# Designing an antibody against YbaB, swap by swap

The target was the nucleoid-associated protein YbaB from Kutzneria: MTSYNEIYALAEEIDANISKARELAQTAMNRPYTVEIEPNLGTVTVTGAGELIAVDLDPRTLPTTMGRSLGAQVMAAIHHAESVARAAASQEMAPAPEAE

The starting antibody Fv, numbered sequentially along each chain, was: VH: DVQLVESGGGLVQPGGSRKLSCSASGFSISLDSMHWVRQAPEKGLEWVAYINYNGSLIYYADTVKGRFTISRDDPKNTLFLQMTSLRSEDTAMYYCVRRILIPDNEDIYFWGQGTTLTVSS VL: DIVMTQATSSVPVTPGESVSISCRSSKSLPGSGGNTKLYWFLQRPGQSPQLLIYRASNRASGVPDRFSGSGSGTAFTLTISRLEAEDVGVYYCMQSWYPPYTFGAGTKLELK

Modelled complex:
């Protein structure tokens, strides 16, 4: 029946669009974002999903900033990196123009 | 179009107070570190103050400590410099400066147009 | 405080020549290979400063390839090859490694 075939064709198009959206989302979630730990203490890196994957401290600045101050600065950098990743992910996940 | 526009300068008497504003357009300052830098007439550049993206880290030049306060209002996309106990030595063009720091990309130091403060009797 | 010294305050120049501008820091700035927190700015007459070189040796977007930066530790150099008339103005170095952040006094390039 003609409407039966139209329903199957629509279902296949929906599946292809879902698969495409899943690929875009996975790429965005895996993309790394690196920001500096201020003031010049090193860097942190998170993924687009917000997963912390690296903290790289600069040993030349550590003797002047230790303990509670360093922890707060690392936490601030992690939150900063997450905000950058969130903003970038919003741009990459914009829907594609739909076909008519 | 990316712009930084300073305002609030003008003539002020010694001992007076003034609040400078820096309005950003074409981008959000909420992810950026910001500076104030000044330049006295026919002199070089002098760094004044720094504030990081969320205001948790603030530094001042020794020449302004205790008299100037840097602050940010991210919902209004605006940076401020509150100045008190003004002296003739504070006479300068004041620049708002944006720093974007992503290690794998270009460091950006983007300057506004400046606003002139004159401290004179 | 880290003092940034630009020993030469003014350099008369002719278009087409190559010019080098020196900047020294009172304390060694950490990093190498384009990671040192040393920056070069140009202020043309009547204009706001603009970034030329970031992290000692990296050219900012839109800056012609005749500009280059070099150096590490305490000694840094900005080089302009094949100078053009539009390159006149005041050149500042700045360190942003440790607060207070500091500028050199500037080196003015002016046409002969």
């Amino acid at each position: 029946m003609t409407s039966y075939n139209e329903i199957y064709a629509l279902a296949e198009e929906i599946d292809a669009n879902i698969s495409k959206a899943r690929e875009l989302a996975q790429t965005a979630m895996n993309r790394p974002y690196t920001v500096e730990i201020e003031p010049n203490l090193g860097t942190v890196t998170v993924t687009g999903a917000g997963e912390l994957i690296a903290v790289d401290l600069d040993p030349r600045t550590l003797p002047t900033t230790m303990g509670r101050s360093l922890g707060a600065q690392v936490m601030a950098a992690i939150h900063h990196a997450e905000s950058v990743a969130r903003a970038a992910a919003s741009q990459e996940m914009a829907p594609a123009p739909e076909a008519e | 179009d990316v712009q930084l526009v300073e305002s609030g300068g003008g003539l002020v008497q010694p001992g007076g107070s003034r609040k400078l504003s820096c309005s950003a357009s074409g981008f959000s300052i909420s992810l950026d570190s910001m500076h104030w830098v000044r330049q006295a007439p026919e002199k070089g550049l002098e760094w004044v103050a720094y504030i990081n993206y969320n205001g948790s880290l603030i530094y001042y030049a020794d020449t302004v400590k205790g008299r100037f306060t840097i602050s940010r209002d991210d919902p209004k996309n605006t940076l401020f410099l509150q100045m008190t106990s003004l002296r003739s030595e504070d006479t300068a063009m004041y620049y708002c400066v944006r720093r974007i720091l992503i290690p794998d990309n270009e460091d950006i130091y983007f300057w506004g147009q400046g606003t002139t403060l004159t401290v004179s009797s | 405080d880290i003092v940034m010294t630009q020993a030469t305050s003014s350099v008369p120049v002719t278009p087409g020549e190559s010019v080098s501008i020196s900047c020294r820091s009172s304390k060694s700035l950490p990093g190498s290979g384009g990671n040192t927190k040393l920056y070069w700015f140009l202020q043309r007459p009547g204009q706001s400063p603009q970034l030329l070189i970031y992290r000692a040796s990296n050219r900012a977007s839109g800056v012609p390839d005749r500009f280059s930066g070099s150096g590490s530790g305490t000694a840094f150099t900005l080089t302009i090859s094949r100078l053009e008339a539009e390159d006149v103005g005041v050149y500042y170095c700045m360190q942003s490694w440790y607060p207070p952040y500091t500028f050199g006094a500037g080196t003015k390039l002016e046409l002969k």

All structures and changes in binding described here were predicted by computation, and none was measured.

## Round 1: VL S96F

The swap replaced a small polar residue in CDR-L3 with an aromatic one. The starting design had no reliable placement on the target, so VL S96 had no known partners.

Basically, S96F pushed predicted binding nowhere. VL F96 made a hydrogen bond to the target's N40, but through its backbone, which needs no aromatic ring. The starting design remained the current lead.

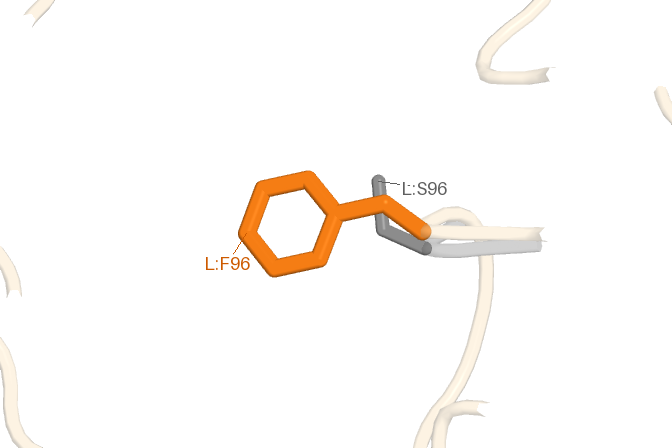
VL S96F is shown with the old side chain in gray and the new in orange; target residues, blue in the close-ups, are too distant to be drawn here. Throughout, dashed lines are the polar contacts of just the one model drawn; some don't hold up in repeat predictions, and the text doesn't count them.

## Round 2: VL P30L

This swap exchanged a rigid proline in CDR-L1 for leucine. Without a dependable starting pose, the proline's contacts were also unknown.

The binder was changed by P30L, and what followed for predicted binding was enhancement. VL L30 rested against R60 in a target loop. Arginine's long hydrocarbon stem can suit a nonpolar neighbor, and removing proline may also have let CDR-L1 settle differently. This design became the current lead.

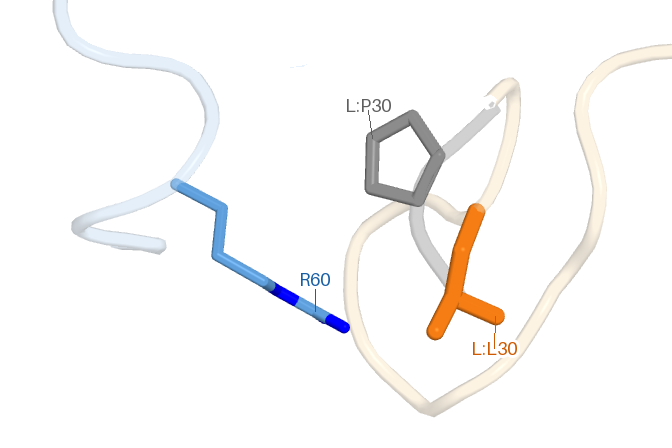
VL P30L is shown beside the target's R60.

## Round 3: VH D104N and VL G31S

VH D104, in CDR-H3, had no consistent partner on the target. VL G31, in CDR-L1, made a backbone hydrogen bond to the target's R60.

Together, D104N and G31S were a gain for predicted binding. VH N104 hydrogen-bonded to the backbone of the target's T34, and VL S31 to the target's N40. Meanwhile, VL S32 lost its backbone bond to N40 and its contact with the target's G42. Shedding a negative charge near an acidic target may have helped, as may the new hydroxyl, but the two effects could not be separated. Both swaps were carried forward.

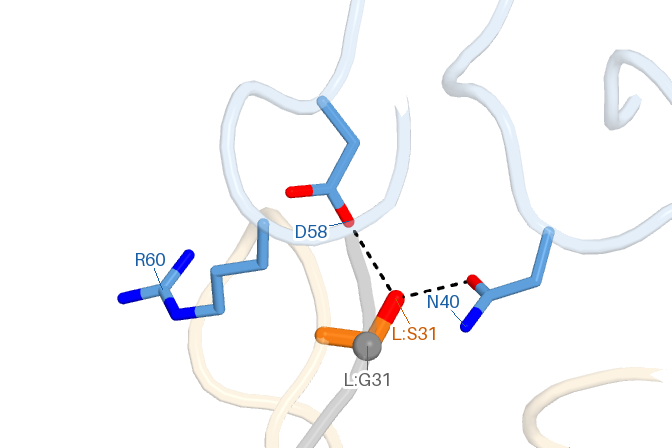
VL G31S is shown with the target's N40, D58 and R60.

## Round 4: VL Y98I

VL Y98, in CDR-L3, lay against the target's P39 and T64 and hydrogen-bonded to the backbone of T64.

Basically, Y98I left predicted binding about where it was. VL I98 kept only the packing against T64. The tyrosine's hydrogen bond and its reach to P39 therefore seemed dispensable, provided a nonpolar side chain still met T64. The current lead was unchanged.

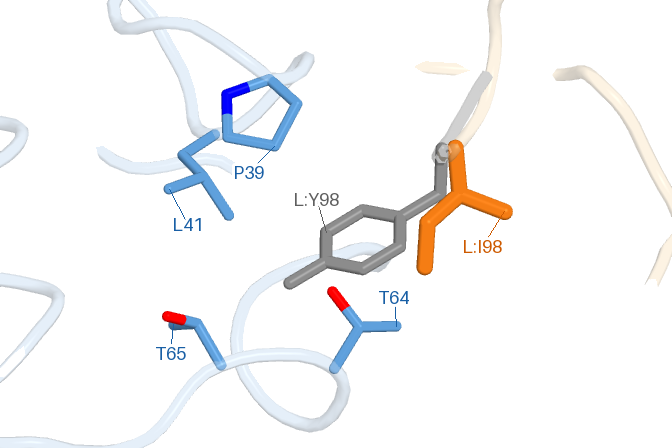
VL Y98I is shown with the target's P39, L41, T64 and T65.

## Round 5: VH N104I and VL Y98V

Both swaps put branched nonpolar residues in place of hydrogen-bonding ones. VH N104 bonded to the backbone of the target's T34, while VL Y98 held its contacts with the target's P39 and T64.

The binder was changed by N104I and Y98V, and the predicted result was stronger binding. VH I104 packed against T34, on a target strand, and VL V98 against T64. VH L101 gained contact with the target's E38, while VH P103 left the target's Y33. The similar Y98I had been neutral, which hinted that I104 mattered more, perhaps by covering the strand's surface. Neither swap was tested alone, however. The pair entered the current lead.

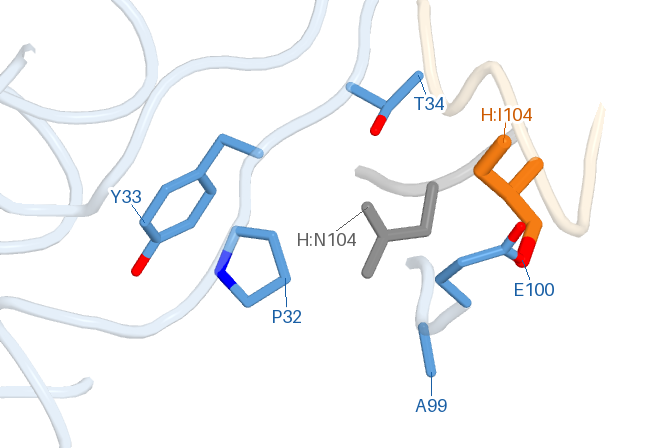
VH N104I is shown with the target's P32, Y33, T34, A99 and E100.

## Round 6: VL W97L and VL P99I

In CDR-L3, VL W97 lay against the target's R60, T61 and T64 and made a backbone hydrogen bond to its N40. VL P99 sat against the target's P39.

W97L with P99I was a large loss for predicted binding. VL I99 still met P39, but VL L97 only grazed N40. The damage spread: VL L30 lost R60, and VL S31 and K37 both lost N40. Leucine probably could not replace the broad tryptophan ring, although losing proline's stiffness may also have disturbed the loop. Neither swap was kept.

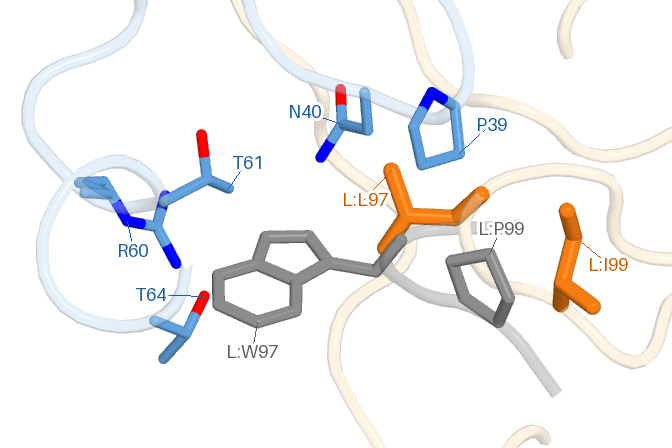
VL W97L and P99I are shown with the target's P39, N40, R60, T61 and T64.

## Round 7: VH Y50A

VH Y50, in CDR-H2, both packed against and hydrogen-bonded to E38 in a target loop. The swap cut it back to a methyl group.

Basically, Y50A pushed predicted binding upward. VH A50 made no lasting target contact, and VH R99 lost its salt bridges to the target's E36 and E38. However, VH I102 gained packing against the target's V35 and H80. Removing the bulky ring may have let CDR-H3 seat better between the target's strand and helix. This design became the current lead.

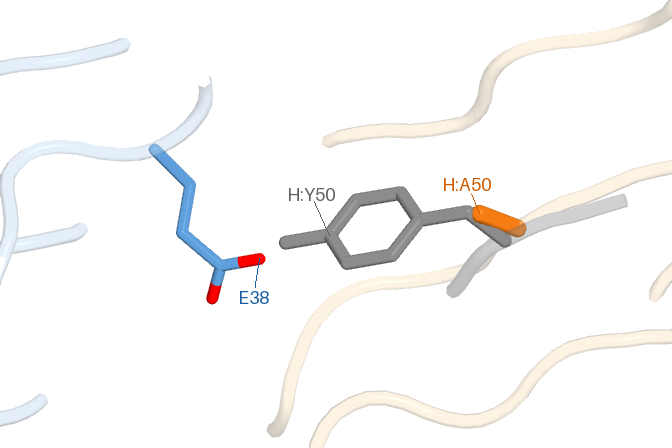
VH Y50A is shown beside the target's E38.

## Round 8: VL Y101N

VL Y101, in CDR-L3, made only glancing contact with the target's P39. The swap made it smaller and more polar.

The binder was changed by Y101N, and what followed for predicted binding was impairment. VL N101 had no steady partner on the target, while VH R99 regained a salt bridge to the target's E36. These contacts explained little, though the tyrosine may have supported the neighboring loops. The swap was discarded.

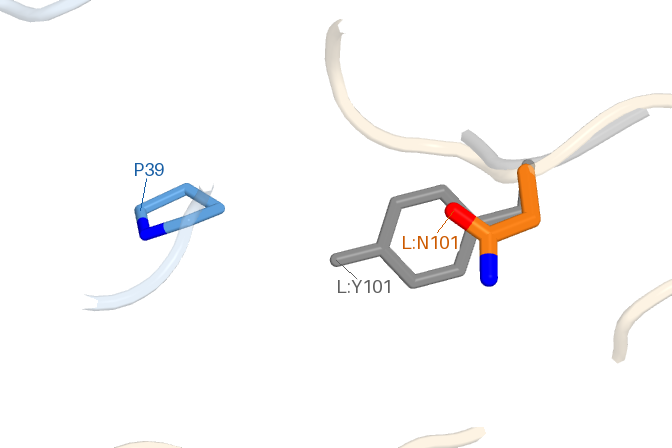
VL Y101N is shown beside the target's P39.

## Round 9: VH N52R

VH N52, in CDR-H2, lightly brushed the target's E38 and A76. The swap introduced a long, positively charged side chain.

N52R was a severe loss for predicted binding, and the binder no longer had a reliable placement on the target. Although arginine can pair with glutamate, there may have been too little room for it between the E38 loop and the helix carrying A76. With no pose to inspect, that remained a guess. The current lead kept N52.

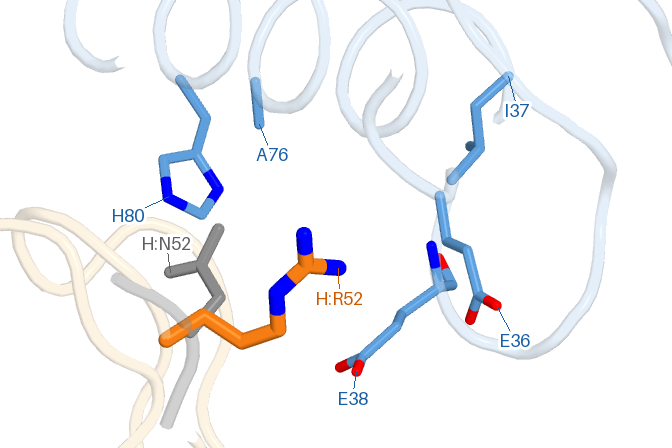
VH N52R is shown with the target's E36, I37, E38, A76 and H80.

## Round 10: VH Y59S

VH Y59, in CDR-H2, lay against the target's P39 and hydrogen-bonded to its helical Q73.

Basically, Y59S pushed predicted binding downward. VH S59 held neither contact, and VH Y53 lost its bond to the backbone of the target's H79. A salt bridge from VH R99 to the target's E36 did not compensate. Serine kept a hydroxyl, but apparently lacked the length and ring surface to span loop and helix. The tyrosine stayed.

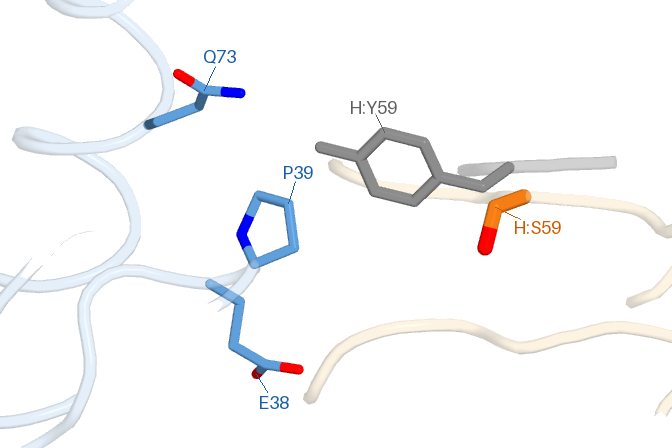
VH Y59S is shown with the target's E38, P39 and Q73.

## Round 11: VH N52Y

This swap put a neutral aromatic ring at VH N52, the CDR-H2 residue that skimmed the target's E38 and A76.

The binder was changed by N52Y, and predicted binding was greatly impaired. VH Y52 packed against E38, and VH R99 formed a salt bridge to it. But VH S33 lost its hydrogen bond to E38, VH Y53 its bond to the target's H79 backbone, and VH I102 its contact with the target's V35. Since arginine and tyrosine had both done badly, bulk was the likeliest shared cause. The swap was dropped.

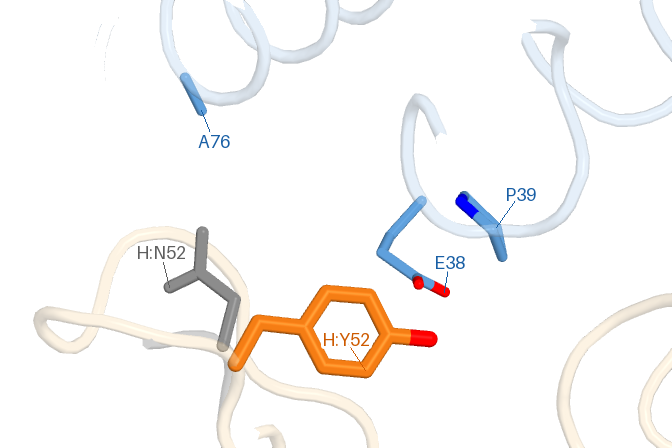
VH N52Y is shown with the target's E38, P39 and A76.

## Round 12: VH Y53E

VH Y53, in CDR-H2, lay against the target's helical H79 and H80 and hydrogen-bonded to their backbone. The swap replaced its ring with an acidic side chain.

Y53E was a loss for predicted binding. VH E53 still touched and hydrogen-bonded to H80, but let go of H79, and the binder shifted. VH L31 lost its hold on the target's H80 and S83, and VH S33 its bond to the target's E38. New contacts from VH L57, R99 and I102, to the target's A72, E38 and S83 respectively, did not make up for this. The flat ring probably steadied the binder on the histidines better than a flexible glutamate could. The current lead stood.

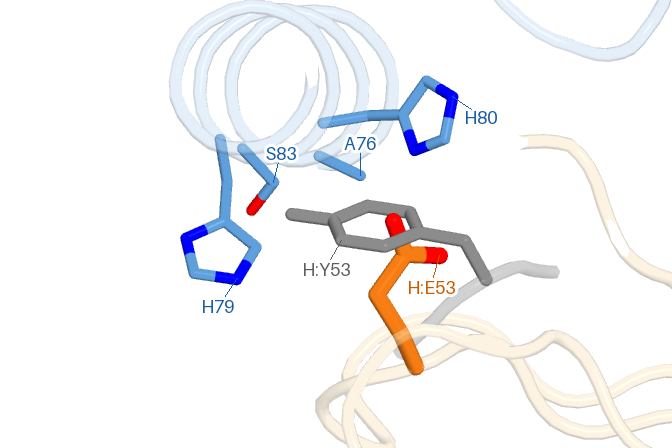
VH Y53E is shown with the target's A76, H79, H80 and S83.

## Round 13: VH L31Y

VH L31, in CDR-H1, nestled against S83 and V84 on the target helix and made a backbone hydrogen bond to the target's H80.

Basically, L31Y pushed predicted binding down. VH Y31 kept all these contacts and also reached the target's A87, while VH R99 formed salt bridges to the target's E36 and E38. The contacts did not explain the decline, and showed that touching more of the target need not help. Leucine was retained.

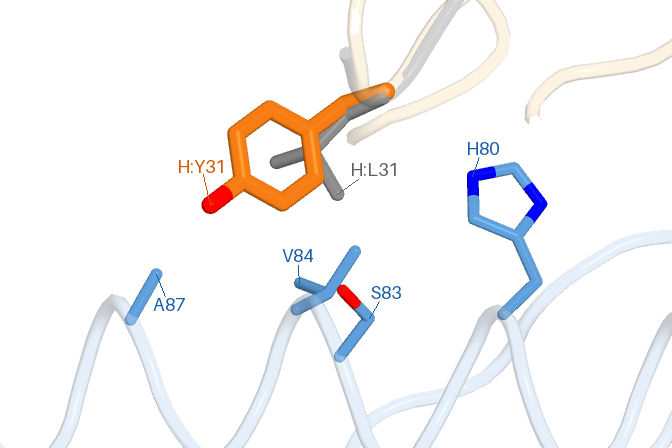
VH L31Y is shown with the target's H80, S83, V84 and A87.

## Round 14: VH S33F

VH S33, in CDR-H1, hydrogen-bonded to the target's E38. The swap traded its hydroxyl for a large nonpolar ring.

The binder was changed by S33F, and what followed was a steep fall in predicted binding. VH F33 pressed against E38 but could not hydrogen-bond to it, probably crowding the carboxylate while depriving it of a partner. VH R99 gained a salt bridge to E38, and VH D107 was no longer close to the like charge of the target's E36, yet neither change rescued the design. The swap was not kept.

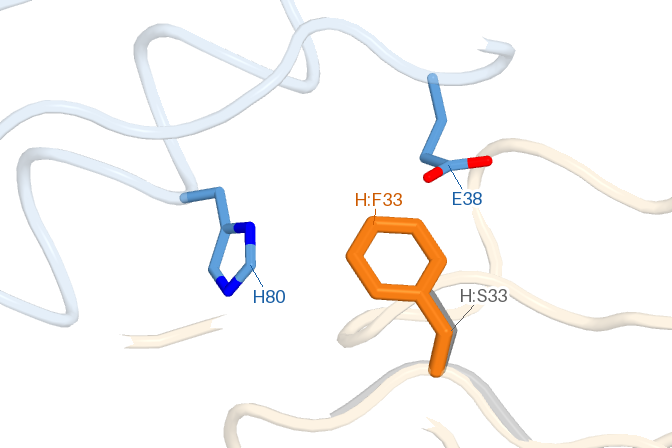
VH S33F is shown with the target's E38 and H80.

## Round 15: VL L30A and VL S31P

In CDR-L1, VL L30 rested against the target's R60, and VL S31 hydrogen-bonded to the target's N40.

L30A with S31P was a loss for predicted binding. VL A30 still met R60, but VL P31 only brushed N40 and the target's D58. VL S32 also lost its backbone bond and packing with D58. Proline has no hydroxyl and constrains the backbone, which could account for these losses, though the smaller alanine may have contributed. Neither swap was carried forward.

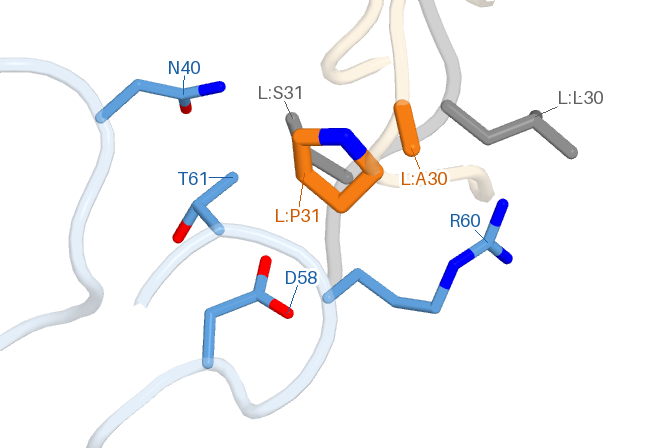
VL L30A and S31P are shown with the target's N40, D58, R60 and T61.

## The best design overall

The best design came from round 7. It carried VH Y50A and D104I (by way of asparagine), with VL P30L, G31S and Y98V. Its predicted binding was far better than that of the start, and its interface was modelled with confidence.

Its sequence was: VH: DVQLVESGGGLVQPGGSRKLSCSASGFSISLDSMHWVRQAPEKGLEWVAAINYNGSLIYYADTVKGRFTISRDDPKNTLFLQMTSLRSEDTAMYYCVRRILIPINEDIYFWGQGTTLTVSS VL: DIVMTQATSSVPVTPGESVSISCRSSKSLLSSGGNTKLYWFLQRPGQSPQLLIYRASNRASGVPDRFSGSGSGTAFTLTISRLEAEDVGVYYCMQSWVPPYTFGAGTKLELK

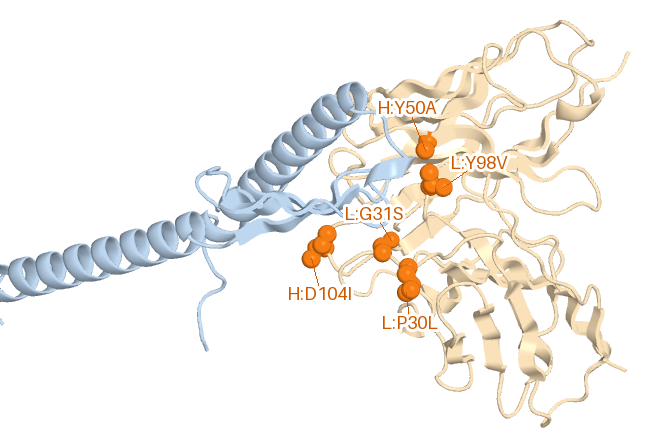
The final complex is shown with the target in pale blue, the binder in pale orange and the side chains that differ from the start as orange spheres.

## What this target wants from a binder

Along the target's helix from Q73 to V84, the predictions favored aromatic and aliphatic cover. VH Y53 lay on H79 and H80, Y59 linked Q73 to the loop residue P39, and L31 covered S83 and V84. VH L57 met Q73 and A76 but was never varied. On the target's strands, the favored design used branched nonpolar residues, with VH I104 over T34, V35, E36 and T43, and VH I102 reaching from V35 to the helix.

Around the target's E38, the predictions favored small side chains: a hydrogen-bonding serine at VH 33, alanine at VH 50 and asparagine at VH 52. Across the target's N40, D58 and R60 to T64, they favored the broad VL W97 flanked by nonpolar VL L30, V98 and P99, with VL S31 and S32 supplying hydrogen bonds. Much of that evidence came from paired swaps.

The predictions argued against adding bulk at VH 31, 33 or 52, and against giving up the rings of VH Y53, VH Y59 or VL Y101. They gave no reason to chase salt bridges from VH R99 to the target's E36 and E38, which appeared repeatedly in poorer designs. Close fit, with room left around E38, seemed to count for more.